# Side-chain changes in a nanobody designed against an arginine repressor

The nanobody was modelled over a largely helical surface of the arginine repressor from Eggerthellaceae. Along one helix, methionine and leucine side chains lay among an arginine, a histidine and a glutamate, while a neighbouring strand offered a leucine and a lysine.

Target sequence: MKKRMQRHDIIREIVRDNEIRTQRELASKLQAKGHECTQATISRDITDMGLLKSSEGIYVLPEDMRLHHMVAELVEEVYTAGYLVVVRTFPGGAAGVAGSIDNAGLVGSLGTVAGDNTIMIAARTPEDAESIREILDGLRRHRS

Starting nanobody: EVQLVESGGGLVQAGGSLRLSCVASGINFNLDFMAWYRQPPGNERDWVATIIDDRESYADSVKGRFTVSRDNAKNTLYLQMNSLEPEDTATYYCWDLDRGIWGQGTLVTVSS

Computed backbone of the complex, before any changes:
Amino acid sequence: MKKRMQRHDIIREIVRDNEIRTQRELASKLQAKGHECTQATISRDITDMGLLKSSEGIYVLPEDMRLHHMVAELVEEVYTAGYLVVVRTFPGGAAGVAGSIDNAGLVGSLGTVAGDNTIMIAARTPEDAESIREILDGLRRHRS
Amino acid sequence: EVQLVESGGGLVQAGGSLRLSCVASGINFNLDFMAWYRQPPGNERDWVATIIDDRESYADSVKGRFTVSRDNAKNTLYLQMNSLEPEDTATYYCWDLDRGIWGQGTLVTVSS
Repeated sequence: MKKRMQRHDIIREIVRDNEIRTQRELASKLQAKGHECTQATISRDITDMGLLKSSEGIYVLPEDMRLHHMVAELVEEVYTAGYLVVVRTFPGGAAGVAGSIDNAGLVGSLGTVAGDNTIMIAARTPEDAESIREILDGLRRHRS
Repeated sequence: EVQLVESGGGLVQAGGSLRLSCVASGINFNLDFMAWYRQPPGNERDWVATIIDDRESYADSVKGRFTVSRDNAKNTLYLQMNSLEPEDTATYYCWDLDRGIWGQGTLVTVSS
């Protein structure tokens, strides 16, 4: 029970920090972190966690894919101002985007406030604000 | 309380067409932020199409062949699939991006 929860947390880190394309790559990264697993266990973990593949064949967490879809379609610009990340959306888009940001649980985000077309994200540090901006701007640039 | 139910799947020959439906069960369900995904046998779920407000996006593999649409009066999301190919064989799921809710899926089998 606790080993499975700990393993899933590590898998979240691995897929967020790396471009994992195969179960074998995921297994290798897990083993490097001290978690040896059978192929069957890894395949079950992928299913249980709902891991998806991007159009580029990379494993993505469901919450990150939701954020990607919302940002790619609705976000126009992303800025930082000290501890704040300012996100500009198309009209009426801010609430949906802010919800997806909160759901993704971005590191360093303390919370969001959304108007009609603007989101303000309070970050713990200016470094966290810049990290959040980079993540969101990366998702914005992959518009289809 | 809120559920998504896909239908319209089945067996079709290559070159054929199918229209999938995803009906939202729940009061005043808004379908503004929706996607279609598919899971080929033995594989992970792959993105197919997204409709967010009036903006449609498609995976390269389905562009020009598939069209997503919705009818808010009927609380129904559609996927029109034309020029079907055997590689389109999969279980198709609708996904509410706002609520994070998946449907149960409908199987599409495309035979050569």

All effects on binding reported here, like the structures behind them, were computed by a prediction model and not measured at the bench. Residues are numbered sequentially along each chain, without an antibody numbering scheme.

At the start, the nanobody's framework covered target Leu52, Lys53 and Tyr59 and also reached His69. CDR3 gathered around target Arg66, CDR1 touched target Met70, and CDR2 lay over the target region around Glu73.

## Round 1. Ser57 to Arg

The first change was Ser57 to Arg in CDR2, where the serine had hydrogen-bonded to target Glu73. Predicted affinity was much higher, and the variant became the running best.

The arginine lay against Glu73 and formed a salt bridge with it, despite the like charge of target Arg143 nearby. Contact with target Met70 passed from binder Ile52 to Leu97. A longer polar side chain probably engaged the glutamate more fully than serine could.

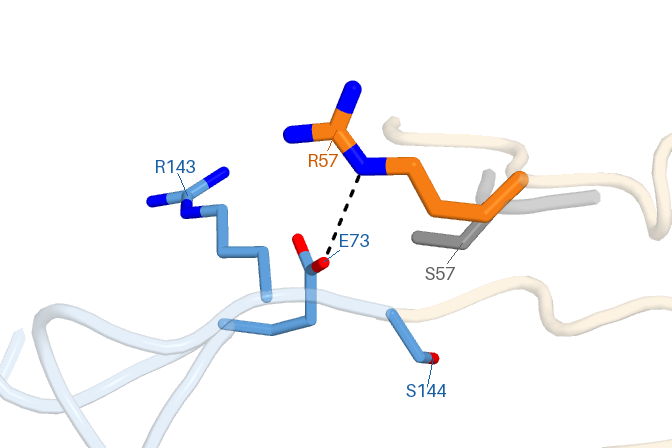
Ser57 to Arg is shown with the old side chain in gray, the new one in orange, and target Glu73, Arg143 and Ser144 in blue. Dashes in these pictures mark polar contacts in a single prediction; some don't hold up in repeat predictions, and the text doesn't count them.

## Round 2. Ile52 to Val, Arg55 to Lys, Leu97 to Phe

This round combined Ile52 to Val, Arg55 to Lys and Leu97 to Phe. Ile52 had touched target His69, Glu73 and Leu74, and Arg55 had bonded to target Glu73 and rested on Phe90. Leu97 had contacted target Arg66, His69 and Met70, with a backbone hydrogen bond to Arg66.

The modelled interface deteriorated sharply, and the changes were dropped. No reliable pose emerged, so contacts could not explain the loss.

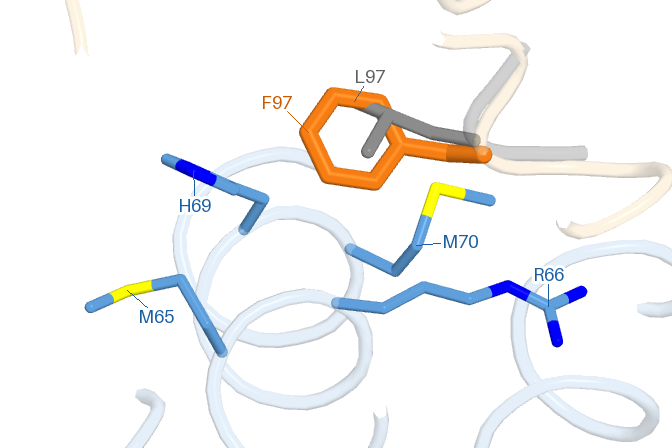
Leu97 to Phe is overlaid on the earlier design's pose, beside target Met65, Arg66, His69 and Met70.

## Round 3. Asp53 to Ser, Leu97 to Ser

Asp53 to Ser altered a residue that only grazed target Leu74, while Leu97 to Ser replaced the leucine lying on target Arg66, His69 and Met70. The pair was expected to reduce affinity greatly and was not kept.

The nanobody could not be placed with confidence. Lost nonpolar packing at position 97 was a plausible cause, although neither change was tested alone.

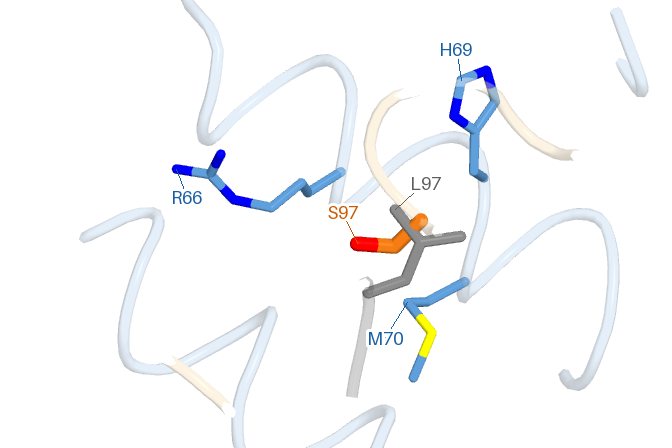
Leu97 to Ser is shown with target Arg66, His69 and Met70.

## Round 4. Arg57 to Leu, Leu97 to Trp, Arg99 to Lys

Arg57 to Leu was joined by Leu97 to Trp and Arg99 to Lys. Arg57 had paired with target Glu73, Leu97 had sat against the helix, and Arg99 had brushed target Arg66.

Predicted affinity was far lower, with no dependable pose, and the running best stood. Leucine offers glutamate no polar partner and tryptophan may have crowded the helix, but these effects could not be separated.

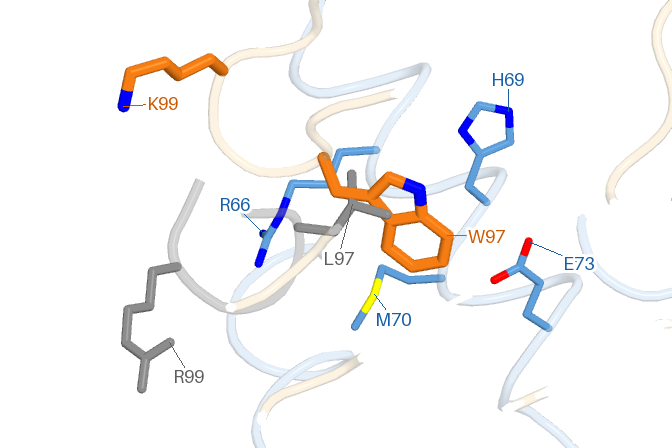
Leu97 to Trp and Arg99 to Lys appear with target Arg66, His69, Met70 and Glu73.

## Round 5. Phe33 to Tyr, Gly100 to Asn

The changes were Phe33 to Tyr in CDR1 and Gly100 to Asn in CDR3. The phenylalanine had rested on target Met70 and Leu74, and the glycine had scarcely reached target Arg66. The modelled interface improved, and both changes were carried forward.

Tyr33 kept the ring's contacts and added a hydrogen bond to the backbone of target Gly92, while Asn100 lay against Arg66. Binder Glu44 also gained a salt bridge with target Lys53. Either change could have supplied the benefit.

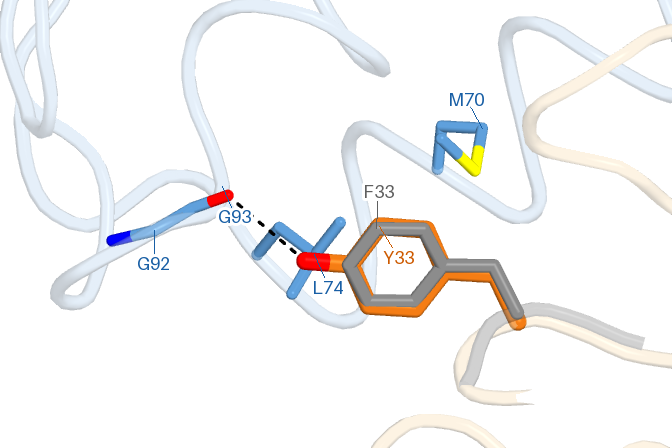
Phe33 to Tyr is drawn among target Met70, Leu74, Gly92 and Gly93.

## Round 6. Arg55 to Asp, Arg57 to Ile

Arg55 to Asp and Arg57 to Ile replaced both arginines that formed salt bridges with target Glu73. Together they were expected to reduce affinity severely, so the running best was retained.

The model found no convincing placement. An acid and a hydrocarbon side chain probably left the glutamate without a partner, and the aspartate may have repelled it.

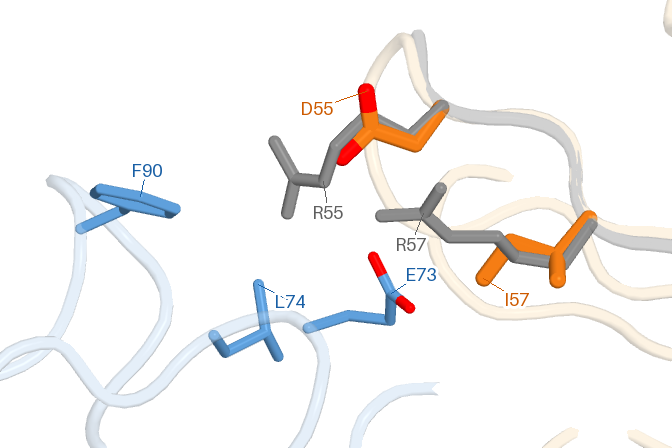
Arg55 to Asp and Arg57 to Ile are superimposed on the earlier pose, with target Glu73, Leu74 and Phe90.

## Round 7. Ile52 to Val, Arg55 to Lys, Arg57 to Phe

Ile52 to Val, Arg55 to Lys and Arg57 to Phe all altered CDR2 residues that touched target Glu73. Predicted affinity fell steeply, and the variant was set aside.

Its pose was too uncertain to interpret. Reduced bulk at position 52 and the loss of a polar group at 57 may both have contributed.

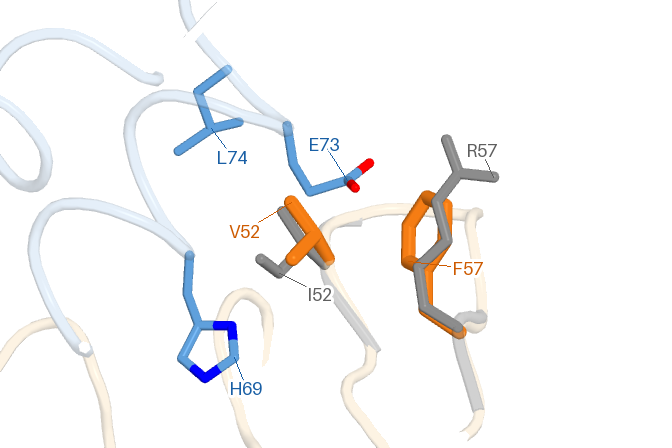
Arg57 to Phe and Ile52 to Val are laid onto the earlier pose, near target His69, Glu73 and Leu74.

## Round 8. Tyr33 to Ser, Leu97 to Ile, Arg99 to Lys

Tyr33 to Ser came with Leu97 to Ile and Arg99 to Lys. Tyr33 had contacted target Met70, Leu74 and Gly92, Leu97 had touched target Arg66, His69 and Met70, and Arg99 had no consistent partner.

The modelled interface deteriorated greatly, leaving no trustworthy pose, and none of the changes was kept. Removing the ring or moving the leucine's branch point may have loosened packing around target Met70.

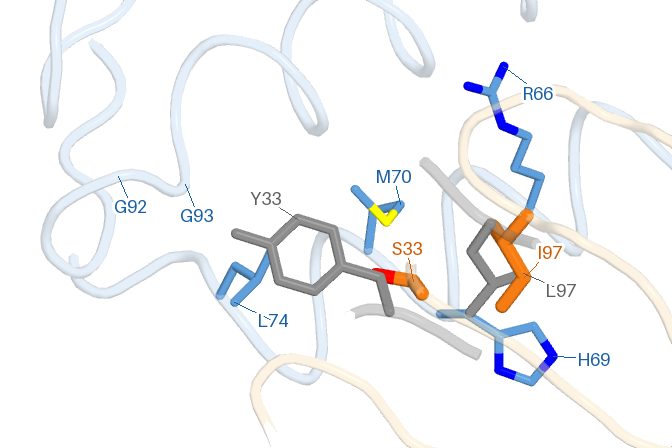
Leu97 to Ile and Tyr33 to Ser are shown with target Arg66, His69, Met70, Leu74 and Gly92.

## Round 9. Phe29 to Ser, Ile52 to Phe, Glu56 to Thr

This round introduced Phe29 to Ser, Ile52 to Phe and Glu56 to Thr. Only Ile52 had made persistent contacts, with target His69, Glu73 and Leu74. The set was expected to enhance affinity and became the running best.

Phe52 kept those contacts and added target Met70, although binder Tyr33 lost its hydrogen bond to target Gly92. Ser29 and Thr56 stayed out of steady contact. Broader coverage by the ring was the likeliest reason for the gain, but that change was not isolated.

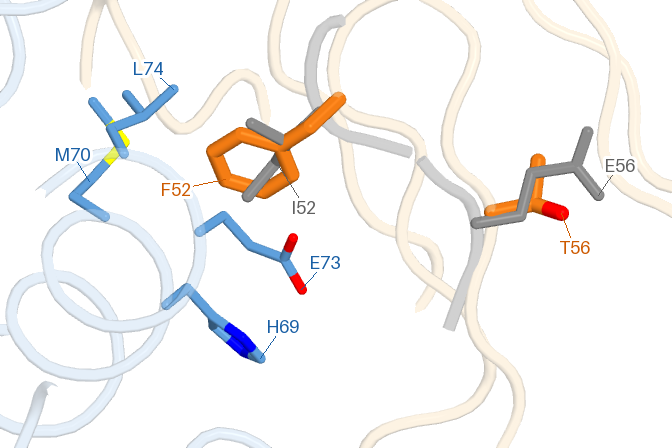
Ile52 to Phe and Glu56 to Thr appear with target His69, Met70, Glu73 and Leu74.

## Round 10. Arg57 to His

Arg57 to His replaced a side chain that leaned on target Glu73 and formed a salt bridge with it. Predicted affinity was about the same, and the running best kept arginine.

Histidine hydrogen-bonded to Glu73 and lay against target Arg143. These contacts apparently compensated, suggesting that a salt bridge was not essential here.

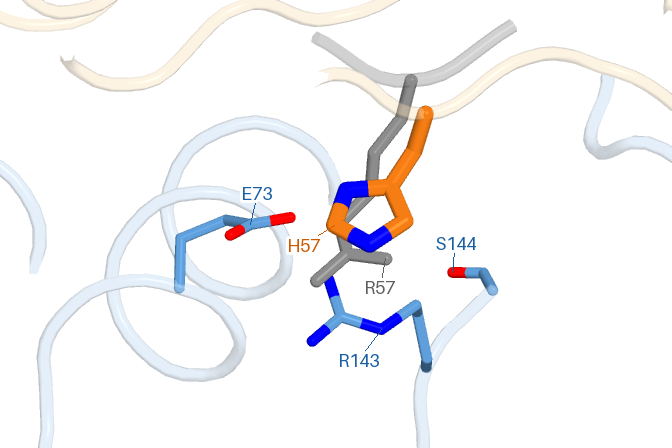
Arg57 to His is drawn beside target Glu73, Arg143 and Ser144.

## Round 11. Tyr33 to Phe

Tyr33 to Phe removed the hydroxyl from the ring resting on target Met70 and Leu74. Predicted affinity was lower, so tyrosine stayed.

The phenylalanine touched target His69, Met70 and Glu73. Binder Thr50 and Phe52 both lost contact with His69, and Phe52 also left Met70. Because the bond to target Gly92 was already absent, the hydroxyl may have served to position the ring so that its neighbours could pack.

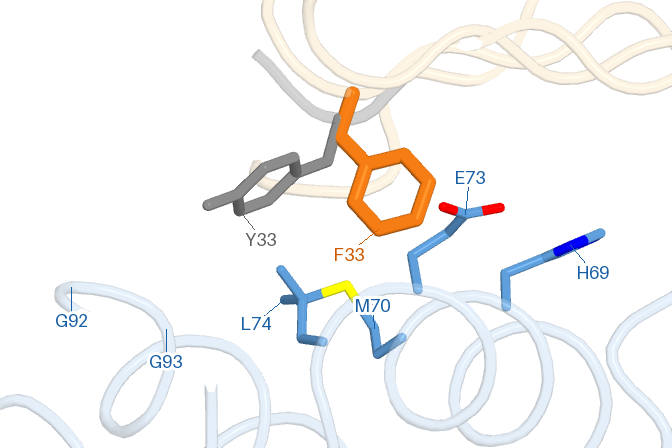
Tyr33 to Phe is shown among target His69, Met70, Glu73, Leu74 and Gly92.

## Round 12. Phe52 to Val, Arg55 to Tyr

Phe52 to Val was paired with Arg55 to Tyr. The ring had covered target His69, Met70, Glu73 and Leu74, and the arginine had bonded to the side chain and backbone of Glu73. The modelled interface deteriorated markedly, and the pair was discarded.

The nanobody shifted, bringing both new residues against target Phe90 and Gly92. Binder Tyr33 gained a hydrogen bond to the backbone of target Gly96, while binder Tyr37 left target Leu52 and His69 for Glu73. The new contacts apparently did not make up for the disturbed packing.

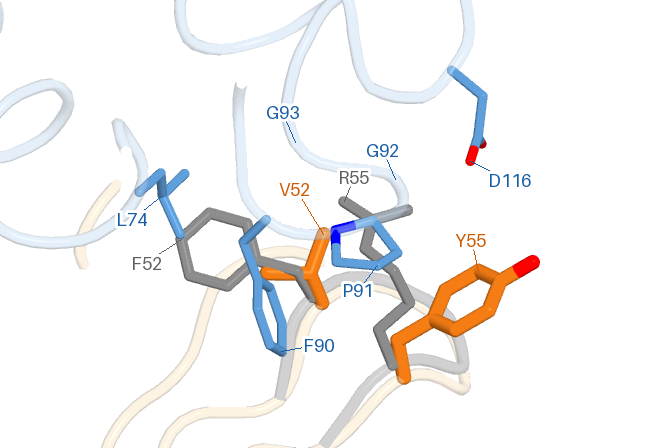
Phe52 to Val and Arg55 to Tyr are shown with the old binder laid onto the new pose, near target Leu74, Phe90, Pro91 and Gly92.

## Round 13. Phe52 to Pro, Leu97 to Ile

Phe52 to Pro replaced the same ring, and Leu97 to Ile altered the residue touching target Arg66 and His69. The combination was expected to reduce affinity by a wide margin and was not adopted.

No pose was well supported. Proline may have distorted CDR2 as well as uncovering the helix, although isoleucine could have shared the blame.

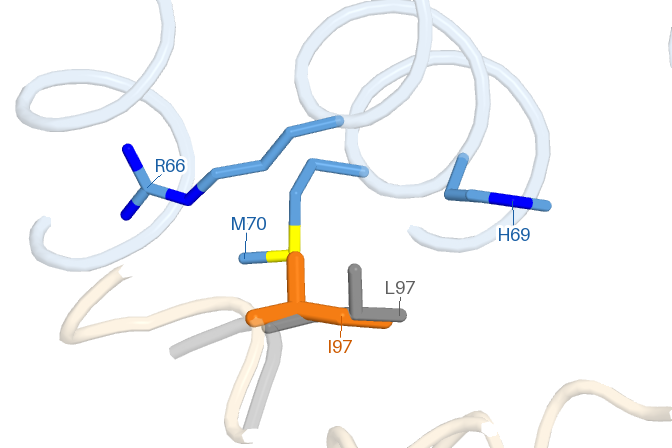
Leu97 to Ile is overlaid on the earlier pose, with target Arg66, His69 and Met70.

## Round 14. Arg55 to Ser

Arg55 to Ser shortened a residue that held target Glu73 through a salt bridge and a hydrogen bond to its backbone. Predicted affinity hardly moved, and the running best was unchanged.

Serine made only glancing contact with Glu73. Binder Arg57 may have been a sufficient partner for the glutamate.

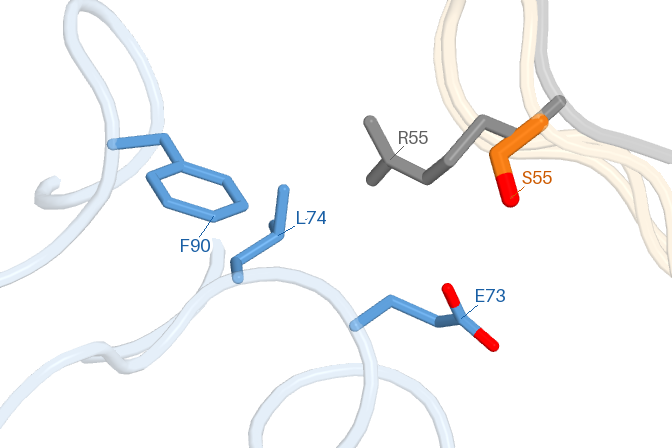
Arg55 to Ser appears beside target Glu73, Leu74 and Phe90.

## Round 15. Thr50 to Asn

Thr50 to Asn changed a CDR2 residue lying against target His69. The modelled interface was essentially as good as before, and threonine was retained.

Asparagine only skimmed target His69 and Glu73, which suggested that the threonine's contact contributed little.

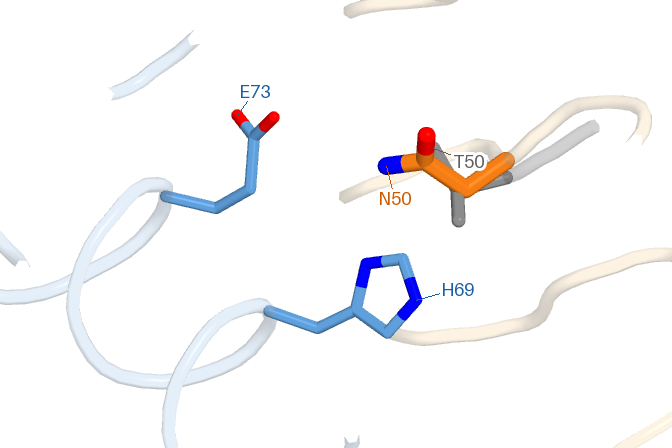
Thr50 to Asn is drawn with target His69 and Glu73.

## The resulting design

The best design overall came from round 9, with predicted affinity far above that of the start and a confidently modelled interface. It carried Phe29 to Ser, Phe33 to Tyr, Ile52 to Phe, Glu56 to Thr, Ser57 to Arg and Gly100 to Asn.

Final nanobody: EVQLVESGGGLVQAGGSLRLSCVASGINSNLDYMAWYRQPPGNERDWVATIFDDRTRYADSVKGRFTVSRDNAKNTLYLQMNSLEPEDTATYYCWDLDRNIWGQGTLVTVSS

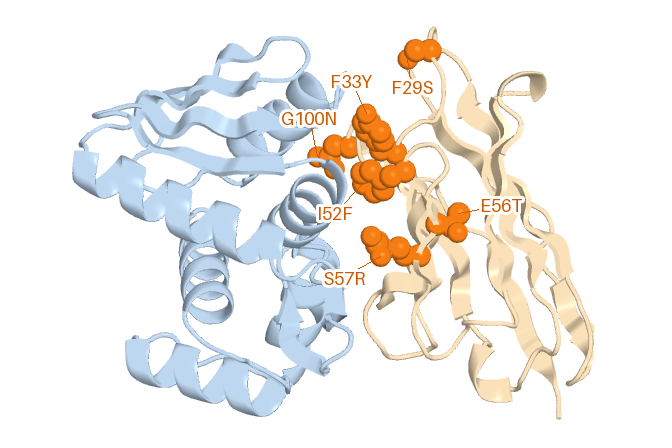
The final complex is shown with the target in pale blue, the binder in pale orange, and side chains that differ from the start as orange spheres.

## What the predictions favored

The predictions favored aromatic cover over target Met70 and Leu74, with tyrosine preferred to phenylalanine at binder position 33 and phenylalanine the probable choice at 52. Position 57 called for a polar side chain longer than serine to meet target Glu73, and arginine and histidine served about equally. Positions 55 and 50 were more permissive, accepting serine and asparagine respectively in separate rounds.

Target Arg66 was held by the backbones of binder Leu97 and Asp98, with Trp95 and Asn100 alongside. Binder Tyr37, Glu44, Arg45, Trp95 and Trp102 surrounded target Leu52, although their preferences were never tested.

The predictions argued against small residues at binder positions 33 and 52, nonpolar residues at 57, and replacement of Leu97. Every such variant had much lower predicted affinity, but each carried other changes too, so these cautions remain inferences.